# Mutating a minibinder against a phage gp6-like head-tail connector protein

The target is the phage gp6-like head-tail connector protein from Sphingobium.

Target sequence: MAALVDLDEMKIQLRMLSGDFDAEINTWITTAHARIVRHIKATDEAIAEMSEIDRAALKVAEILAVKALFEGDKDAPMTGAVLTVLHDFRDPSMA

Starting binder: MLLVMLLVKYVKRAKTEREVDEIADVMINLARQQFKDNPKLLKKIEEFMERETKRRKKEIRDNQ

Structure prediction before any mutation:
Amino acid sequence: MAALVDLDEMKIQLRMLSGDFDAEINTWITTAHARIVRHIKATDEAIAEMSEIDRAALKVAEILAVKALFEGDKDAPMTGAVLTVLHDFRDPSMA
Amino acid sequence: MLLVMLLVKYVKRAKTEREVDEIADVMINLARQQFKDNPKLLKKIEEFMERETKRRKKEIRDNQ
């Protein structure tokens, strides 16, 4: 599974200075990525073929989803902000 | 600039001030990571993102 955000980037987003939660953060990244790819019905191969701007947008969604999991949001990972970003990606055939 | 384009797009699409703030926070921190070695450019990007964020939040307040 080829997550779009890496651990170091995500720690900056969370203001996490220590390594004490690295395993938990990696789990959240994996969970968020799986939910996003399931939501947009894409494979990692299809995502790799997307434009730079589309992959950057999915990375933004992934970060938002991890932050929601970190905060314990009941809608996590698929919060309103995540869905706002993912709006254009609902079906690969929409293009 | 890719990050600037994405910020403008998604804060325009966001429906609440909370969504704008959440999106803006992610985008500003991505810019800090990408441009950590160019503080002059980073400062310009941060100022633009902050202005756009405030402008969009005002639009949302004015329309509710």

Every structure and binding effect described here is a computational prediction, not a measurement.

## p.Asn38Asp

Our annotation for p.Asn38Asp is a large predicted gain in affinity. Binder residue 38 sits in a loop and makes no steady contact with the target as either Asn or Asp, so the contacts do not explain the gain. The new negative charge might stabilize the loop, but that is conjecture. This mutant becomes the best design so far, and Asp38 is carried forward.

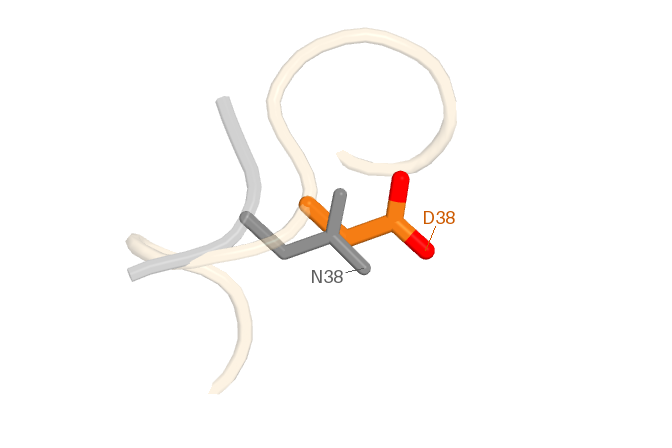
The p.Asn38Asp site, with the old side chain in gray and the new in orange; target residues, blue in these close-ups, are too distant to appear here. Throughout, dashed lines are the polar contacts of just the one model drawn; the discussion ignores those that don't recur across predictions.

## p.Met27Trp

If we introduce p.Met27Trp, we see much looser predicted binding. Both side chains rest against target Val60 from the binder's second helix, but in the first helix, Leu2 loses target Glu52 and Leu6 loses target Ala56. The bulky indole ring may shift how the helices sit on the target. We keep Met27.

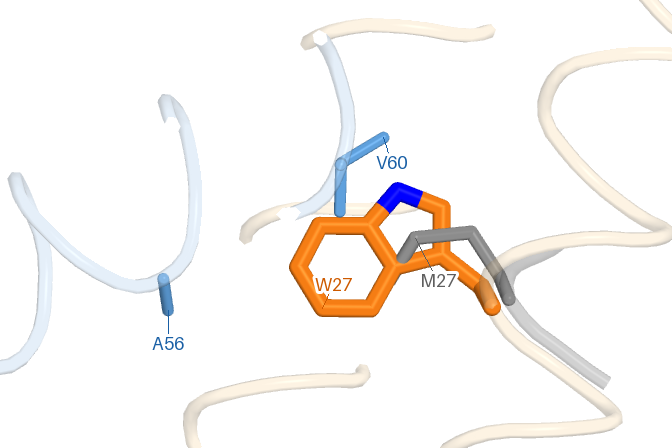
The p.Met27Trp site with target Ala56 and Val60.

## p.Tyr10Arg

If you make p.Tyr10Arg, predicted binding goes down sharply. Tyr10, in the binder's first helix, covers target Ala57 and Val85. Arg keeps Val85, hydrogen-bonds to its backbone and forms a salt bridge with target Asp88, but leaves Ala57. Meanwhile, binder Lys9 loses its own bridge to Asp88, and binder Arg13 lets go of target Thr84 while bonding to target His87. The new charge probably competes with its neighbors, so Tyr10 stays.

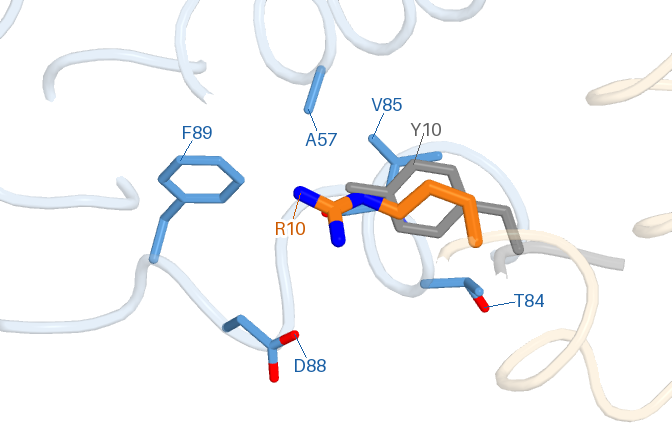
The p.Tyr10Arg site with target Ala57, Thr84, Val85, Asp88 and Phe89.

## p.Ala14Gly

Checked in silico, p.Ala14Gly looks like a downgrade. Either residue only grazes target Thr84 from the loop after the binder's first helix. Next door, however, binder Arg13 loses its contacts with target Thr84 and His87. Glycine makes a backbone more flexible, which may leave Arg13 less well positioned. We keep Ala14.

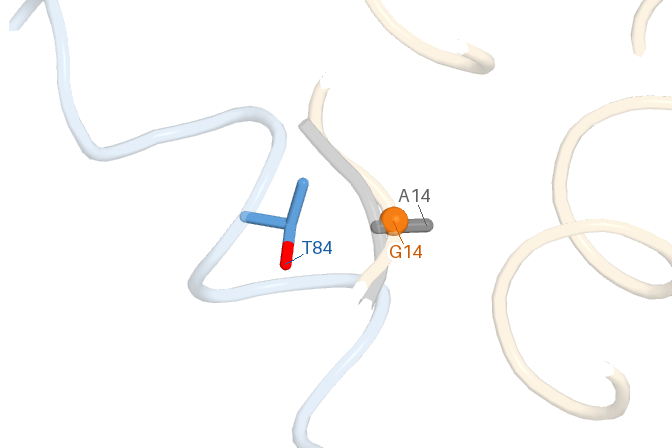
The p.Ala14Gly site with target Thr84.

## p.Glu22Ala

We annotate p.Glu22Ala as roughly neutral for predicted affinity. Glu22, in the binder's second helix, lies near the similarly charged Glu71 and Asp73 of the target. Ala removes that charge and only brushes target Leu64 and Ala81. Any relief from repulsion seems too small to matter, and the mutation is not carried forward.

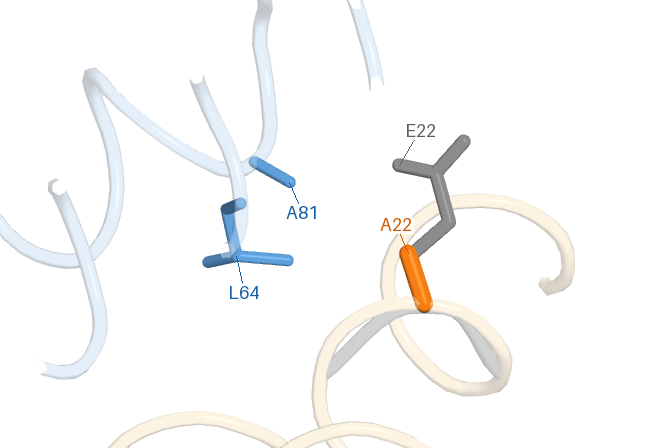
The p.Glu22Ala site with target Leu64 and Ala81.

## p.Leu30Asn

If we introduce p.Leu30Asn, the prediction is looser binding. Leu30, in the binder's second helix, makes a hydrophobic contact with target Ile63, which Asn exchanges for a hydrogen bond to target Gln13. A polar group must give up bonds to water to make such a bond, so the gain probably falls short of the lost packing. Leu30 stays.

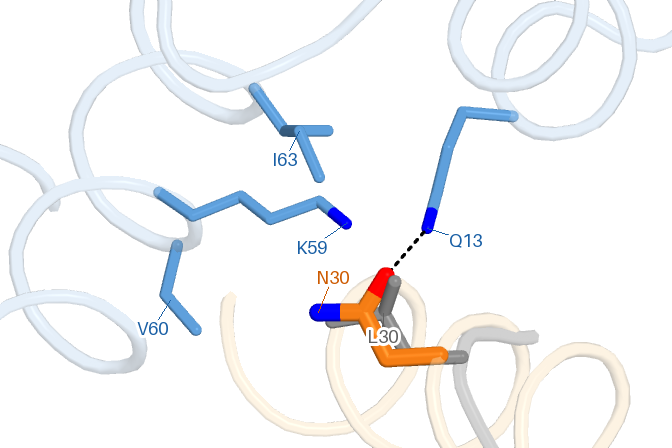
The p.Leu30Asn site with target Gln13, Lys59, Val60 and Ile63.

## p.Val26Met

Make p.Val26Met in this binder, and computed binding falls steeply. Val26, in the binder's second helix, nestles against target Val60, Ile63 and Leu64 while its backbone hydrogen-bonds to target Gln13. Met keeps all of this, yet binder Arg13 and Glu19 both lose their hydrogen bonds to target Thr84. The longer side chain may act as a wedge, disturbing contacts some distance away. We keep Val26.

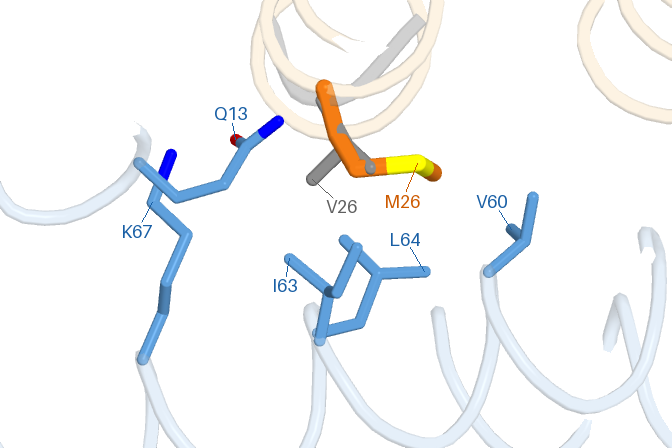
The p.Val26Met site with target Gln13, Val60, Ile63, Leu64 and Lys67.

## p.Ala14Arg

In silico, p.Ala14Arg looks like a major downgrade. Where Ala hardly reaches target Thr84, Arg lies against it and forms a hydrogen bond. But binder Glu19 loses its bond to that same threonine, and binder Arg18 loses its salt bridge to target Asp73. Together with the glycine mutant, this suggests that Ala supports the loop without crowding its neighbors. It stays in place.

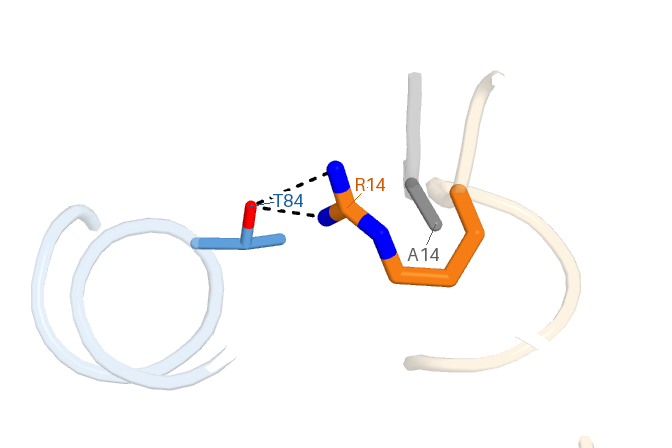
The p.Ala14Arg site with target Thr84.

## p.Val26Leu

The computed annotation for p.Val26Leu is strongly affinity-reducing. Leu still meets target Val60, Ile63 and Leu64, but the backbone hydrogen bond to target Gln13 disappears. Binder Met27 also leaves target Val60, and binder Arg13 loses its bond to the target's Thr84 backbone and its contact with His87. Even one extra carbon, with different branching, seems hard to accommodate. Val26 remains.

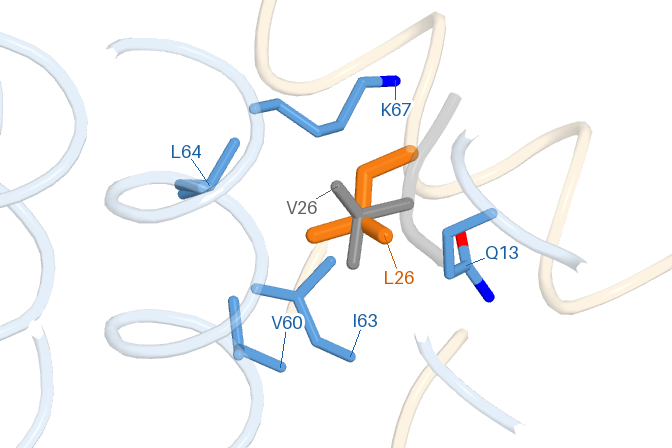
The p.Val26Leu site with target Gln13, Val60, Ile63, Leu64 and Lys67.

## p.Val26Tyr

With p.Val26Tyr introduced, we see far looser modelled binding. This mutant cannot be placed reliably on the target, so we have no trustworthy contacts to compare with valine's. A ring too large for the space would fit the Met and Leu results. Again we keep Val26.

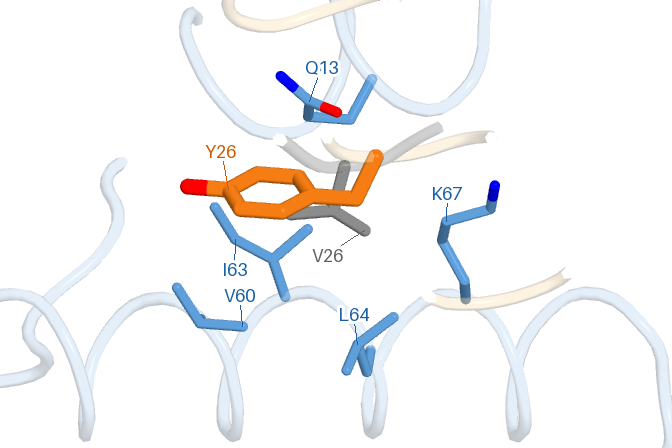
The p.Val26Tyr site with target Gln13, Val60, Ile63, Leu64 and Lys67.

## p.Arg13Trp

If you make p.Arg13Trp, binding is expected to drop a long way. Arg13, at the end of the binder's first helix, touches target Thr84 and His87, hydrogen-bonds to the Thr84 backbone and pairs with target Asp88. Trp lies against His87 and Asp88 but makes neither polar interaction. A new contact between binder Ile23 and target Val85 apparently cannot compensate, and Arg13 stays.

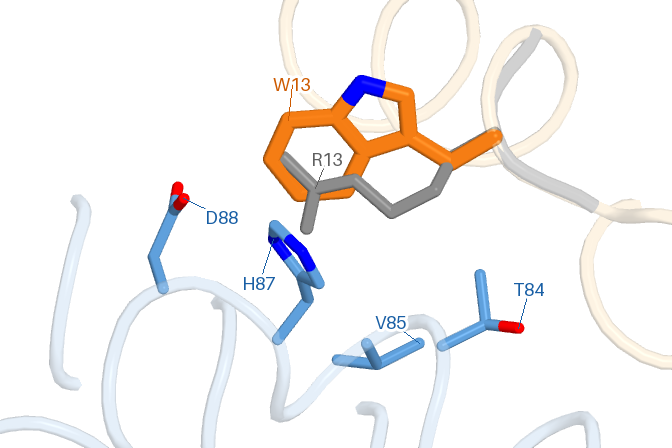
The p.Arg13Trp site with target Thr84, Val85, His87 and Asp88.

## p.Arg13Thr

Checked computationally, p.Arg13Thr comes out as a downgrade. Thr retains only the packing against target Thr84, without the backbone hydrogen bond or the salt bridge to target Asp88. Since a large and a small replacement both do worse, arginine's combination of reach and positive charge is probably what counts. We keep it.

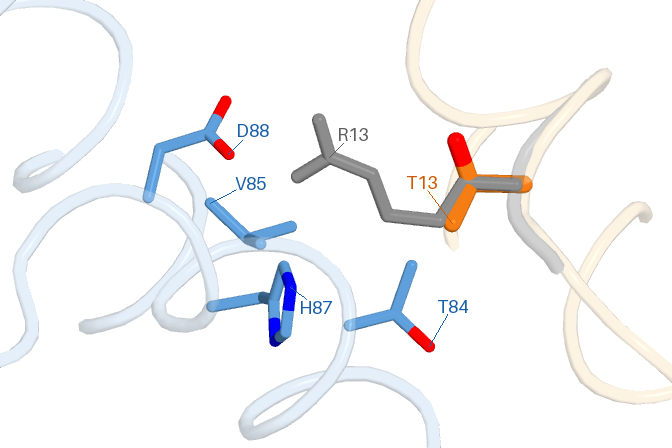
The p.Arg13Thr site with target Thr84, Val85, His87 and Asp88.

## p.Gln33Ile

For p.Gln33Ile, the predicted effect is affinity-enhancing. In the best design so far, Gln33, late in the binder's second helix, contacts only target Ile12. Ile touches both Ile12 and target Glu9. A branched hydrocarbon plausibly suits Ile12 and the nonpolar stem of Glu9 better than an amide does. This mutant becomes the best design so far, carrying both Ile33 and Asp38 forward.

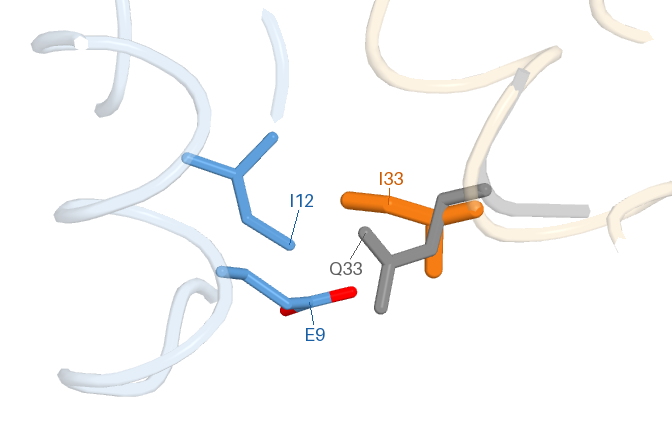
The p.Gln33Ile site with target Glu9 and Ile12.

## p.Asp25Trp

If we introduce p.Asp25Trp, predicted binding loosens. Asp25, in the binder's second helix, forms salt bridges with target Arg15 and Lys67. Trp leans on both residues and hydrogen-bonds to the backbone of target Gln13, but it has no charge to offer. Charge pairing appears to be worth more here than added surface, so Asp25 stays.

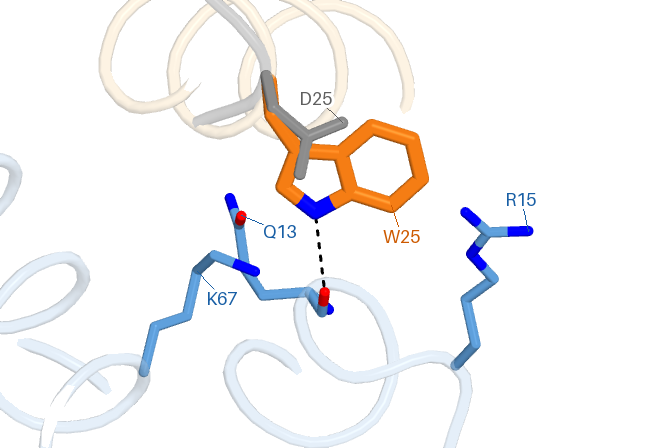
The p.Asp25Trp site with target Gln13, Arg15 and Lys67.

## p.Asp25Arg

Make p.Asp25Arg, and modelled binding goes down. The salt bridges vanish and Arg only skims target Gln13 and Lys67, although binder Asn29 picks up a contact with Gln13. As with Trp, the likely cost is the missing negative charge beside a positive patch of the target. We keep Asp25.

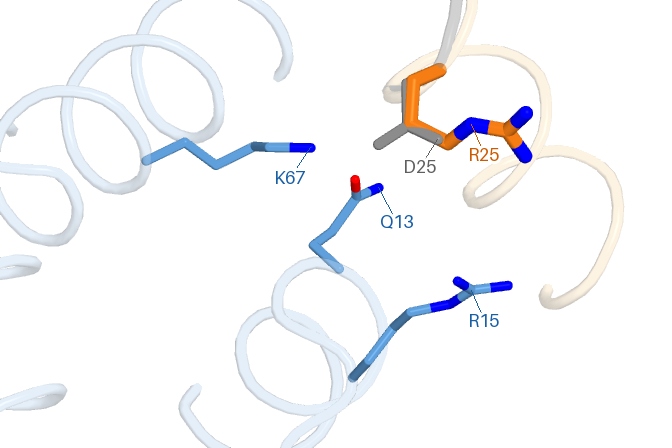
The p.Asp25Arg site with target Gln13, Arg15 and Lys67.

## p.Glu19Ile

Checked in silico, p.Glu19Ile looks like a wash. Early in the binder's second helix, both side chains cover target Gly80 and Ala81, but Ile cannot keep the hydrogen bond to target Thr84. Binder Glu22 gains a contact with target Ala81, while binder Tyr10 loses target Ala57. These changes may roughly cancel, and Glu19 is retained.

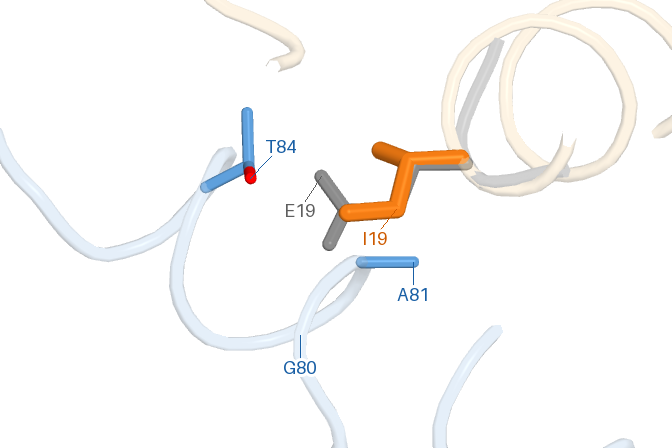
The p.Glu19Ile site with target Gly80, Ala81 and Thr84.

## p.Leu6Phe

Our annotation for p.Leu6Phe is little change in predicted affinity. Leu6, in the binder's first helix, sits against target Ile53, Ala56 and Ala57, and Phe additionally reaches target Val60. However, binder Leu2, Tyr10 and Val26 lose target Glu52, Ala57 and Val60, respectively. The ring seems to redistribute packing without improving it, so Leu6 stays.

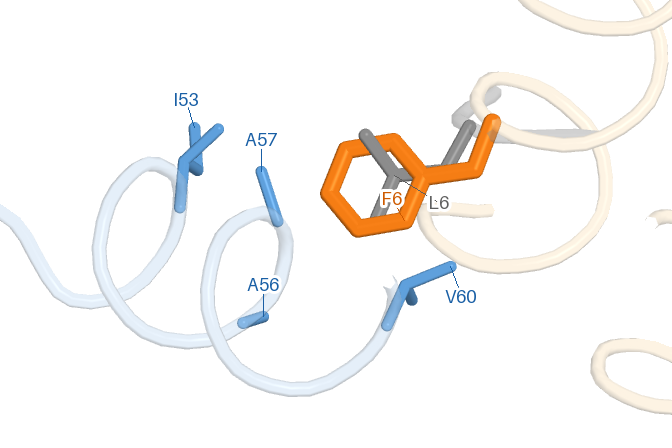
The p.Leu6Phe site with target Ile53, Ala56, Ala57 and Val60.

## The resulting design

The best design overall combines p.Gln33Ile and p.Asn38Asp. Its interface is modelled with confidence, and it is predicted to bind far better than the starting binder.

Final binder: MLLVMLLVKYVKRAKTEREVDEIADVMINLARIQFKDDPKLLKKIEEFMERETKRRKKEIRDNQ

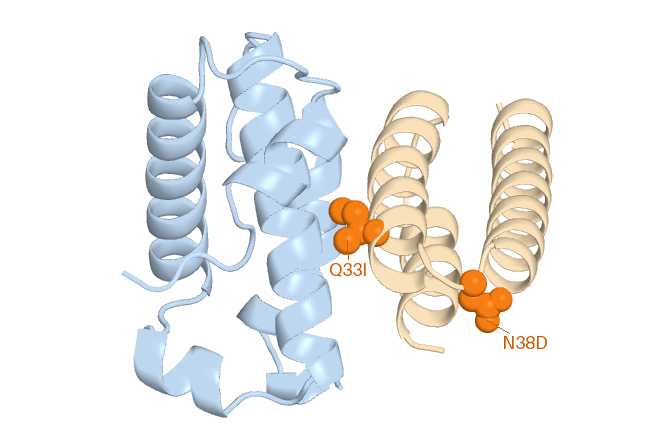
The whole final complex, with the target in pale blue, the binder in pale orange and the side chains of binder Ile33 and Asp38 as orange spheres.

## What this target wants from a binder

The predictions favor a hydrophobic center with carefully sized side chains. Binder Val26, Met27 and Leu30 cover target Val60, Ile63 and Leu64, flanked by binder Leu6 and Tyr10 on target Ile53, Ala56, Ala57 and Val85. Ile at binder position 33 extends the nonpolar contact over target Glu9 and Ile12.

Around this center, they favor complementary charges: binder Arg13 facing target Asp88 and the Thr84 backbone, and binder Asp25 facing target Arg15 and Lys67. In the binder's loops they prefer Ala14 and, for reasons the contacts do not reveal, Asp38. Phe6, Ile19 and Ala22 are each tolerated in the binder without clear benefit.

The binder changes they disfavor are extra bulk at 26 or 27, a polar amide at 30, Arg at 10, Gly or Arg at 14, and loss of the charge at 13 or 25. Several of these mutations make a new contact and still lower predicted binding, so always check what the rest of the interface gives up in return.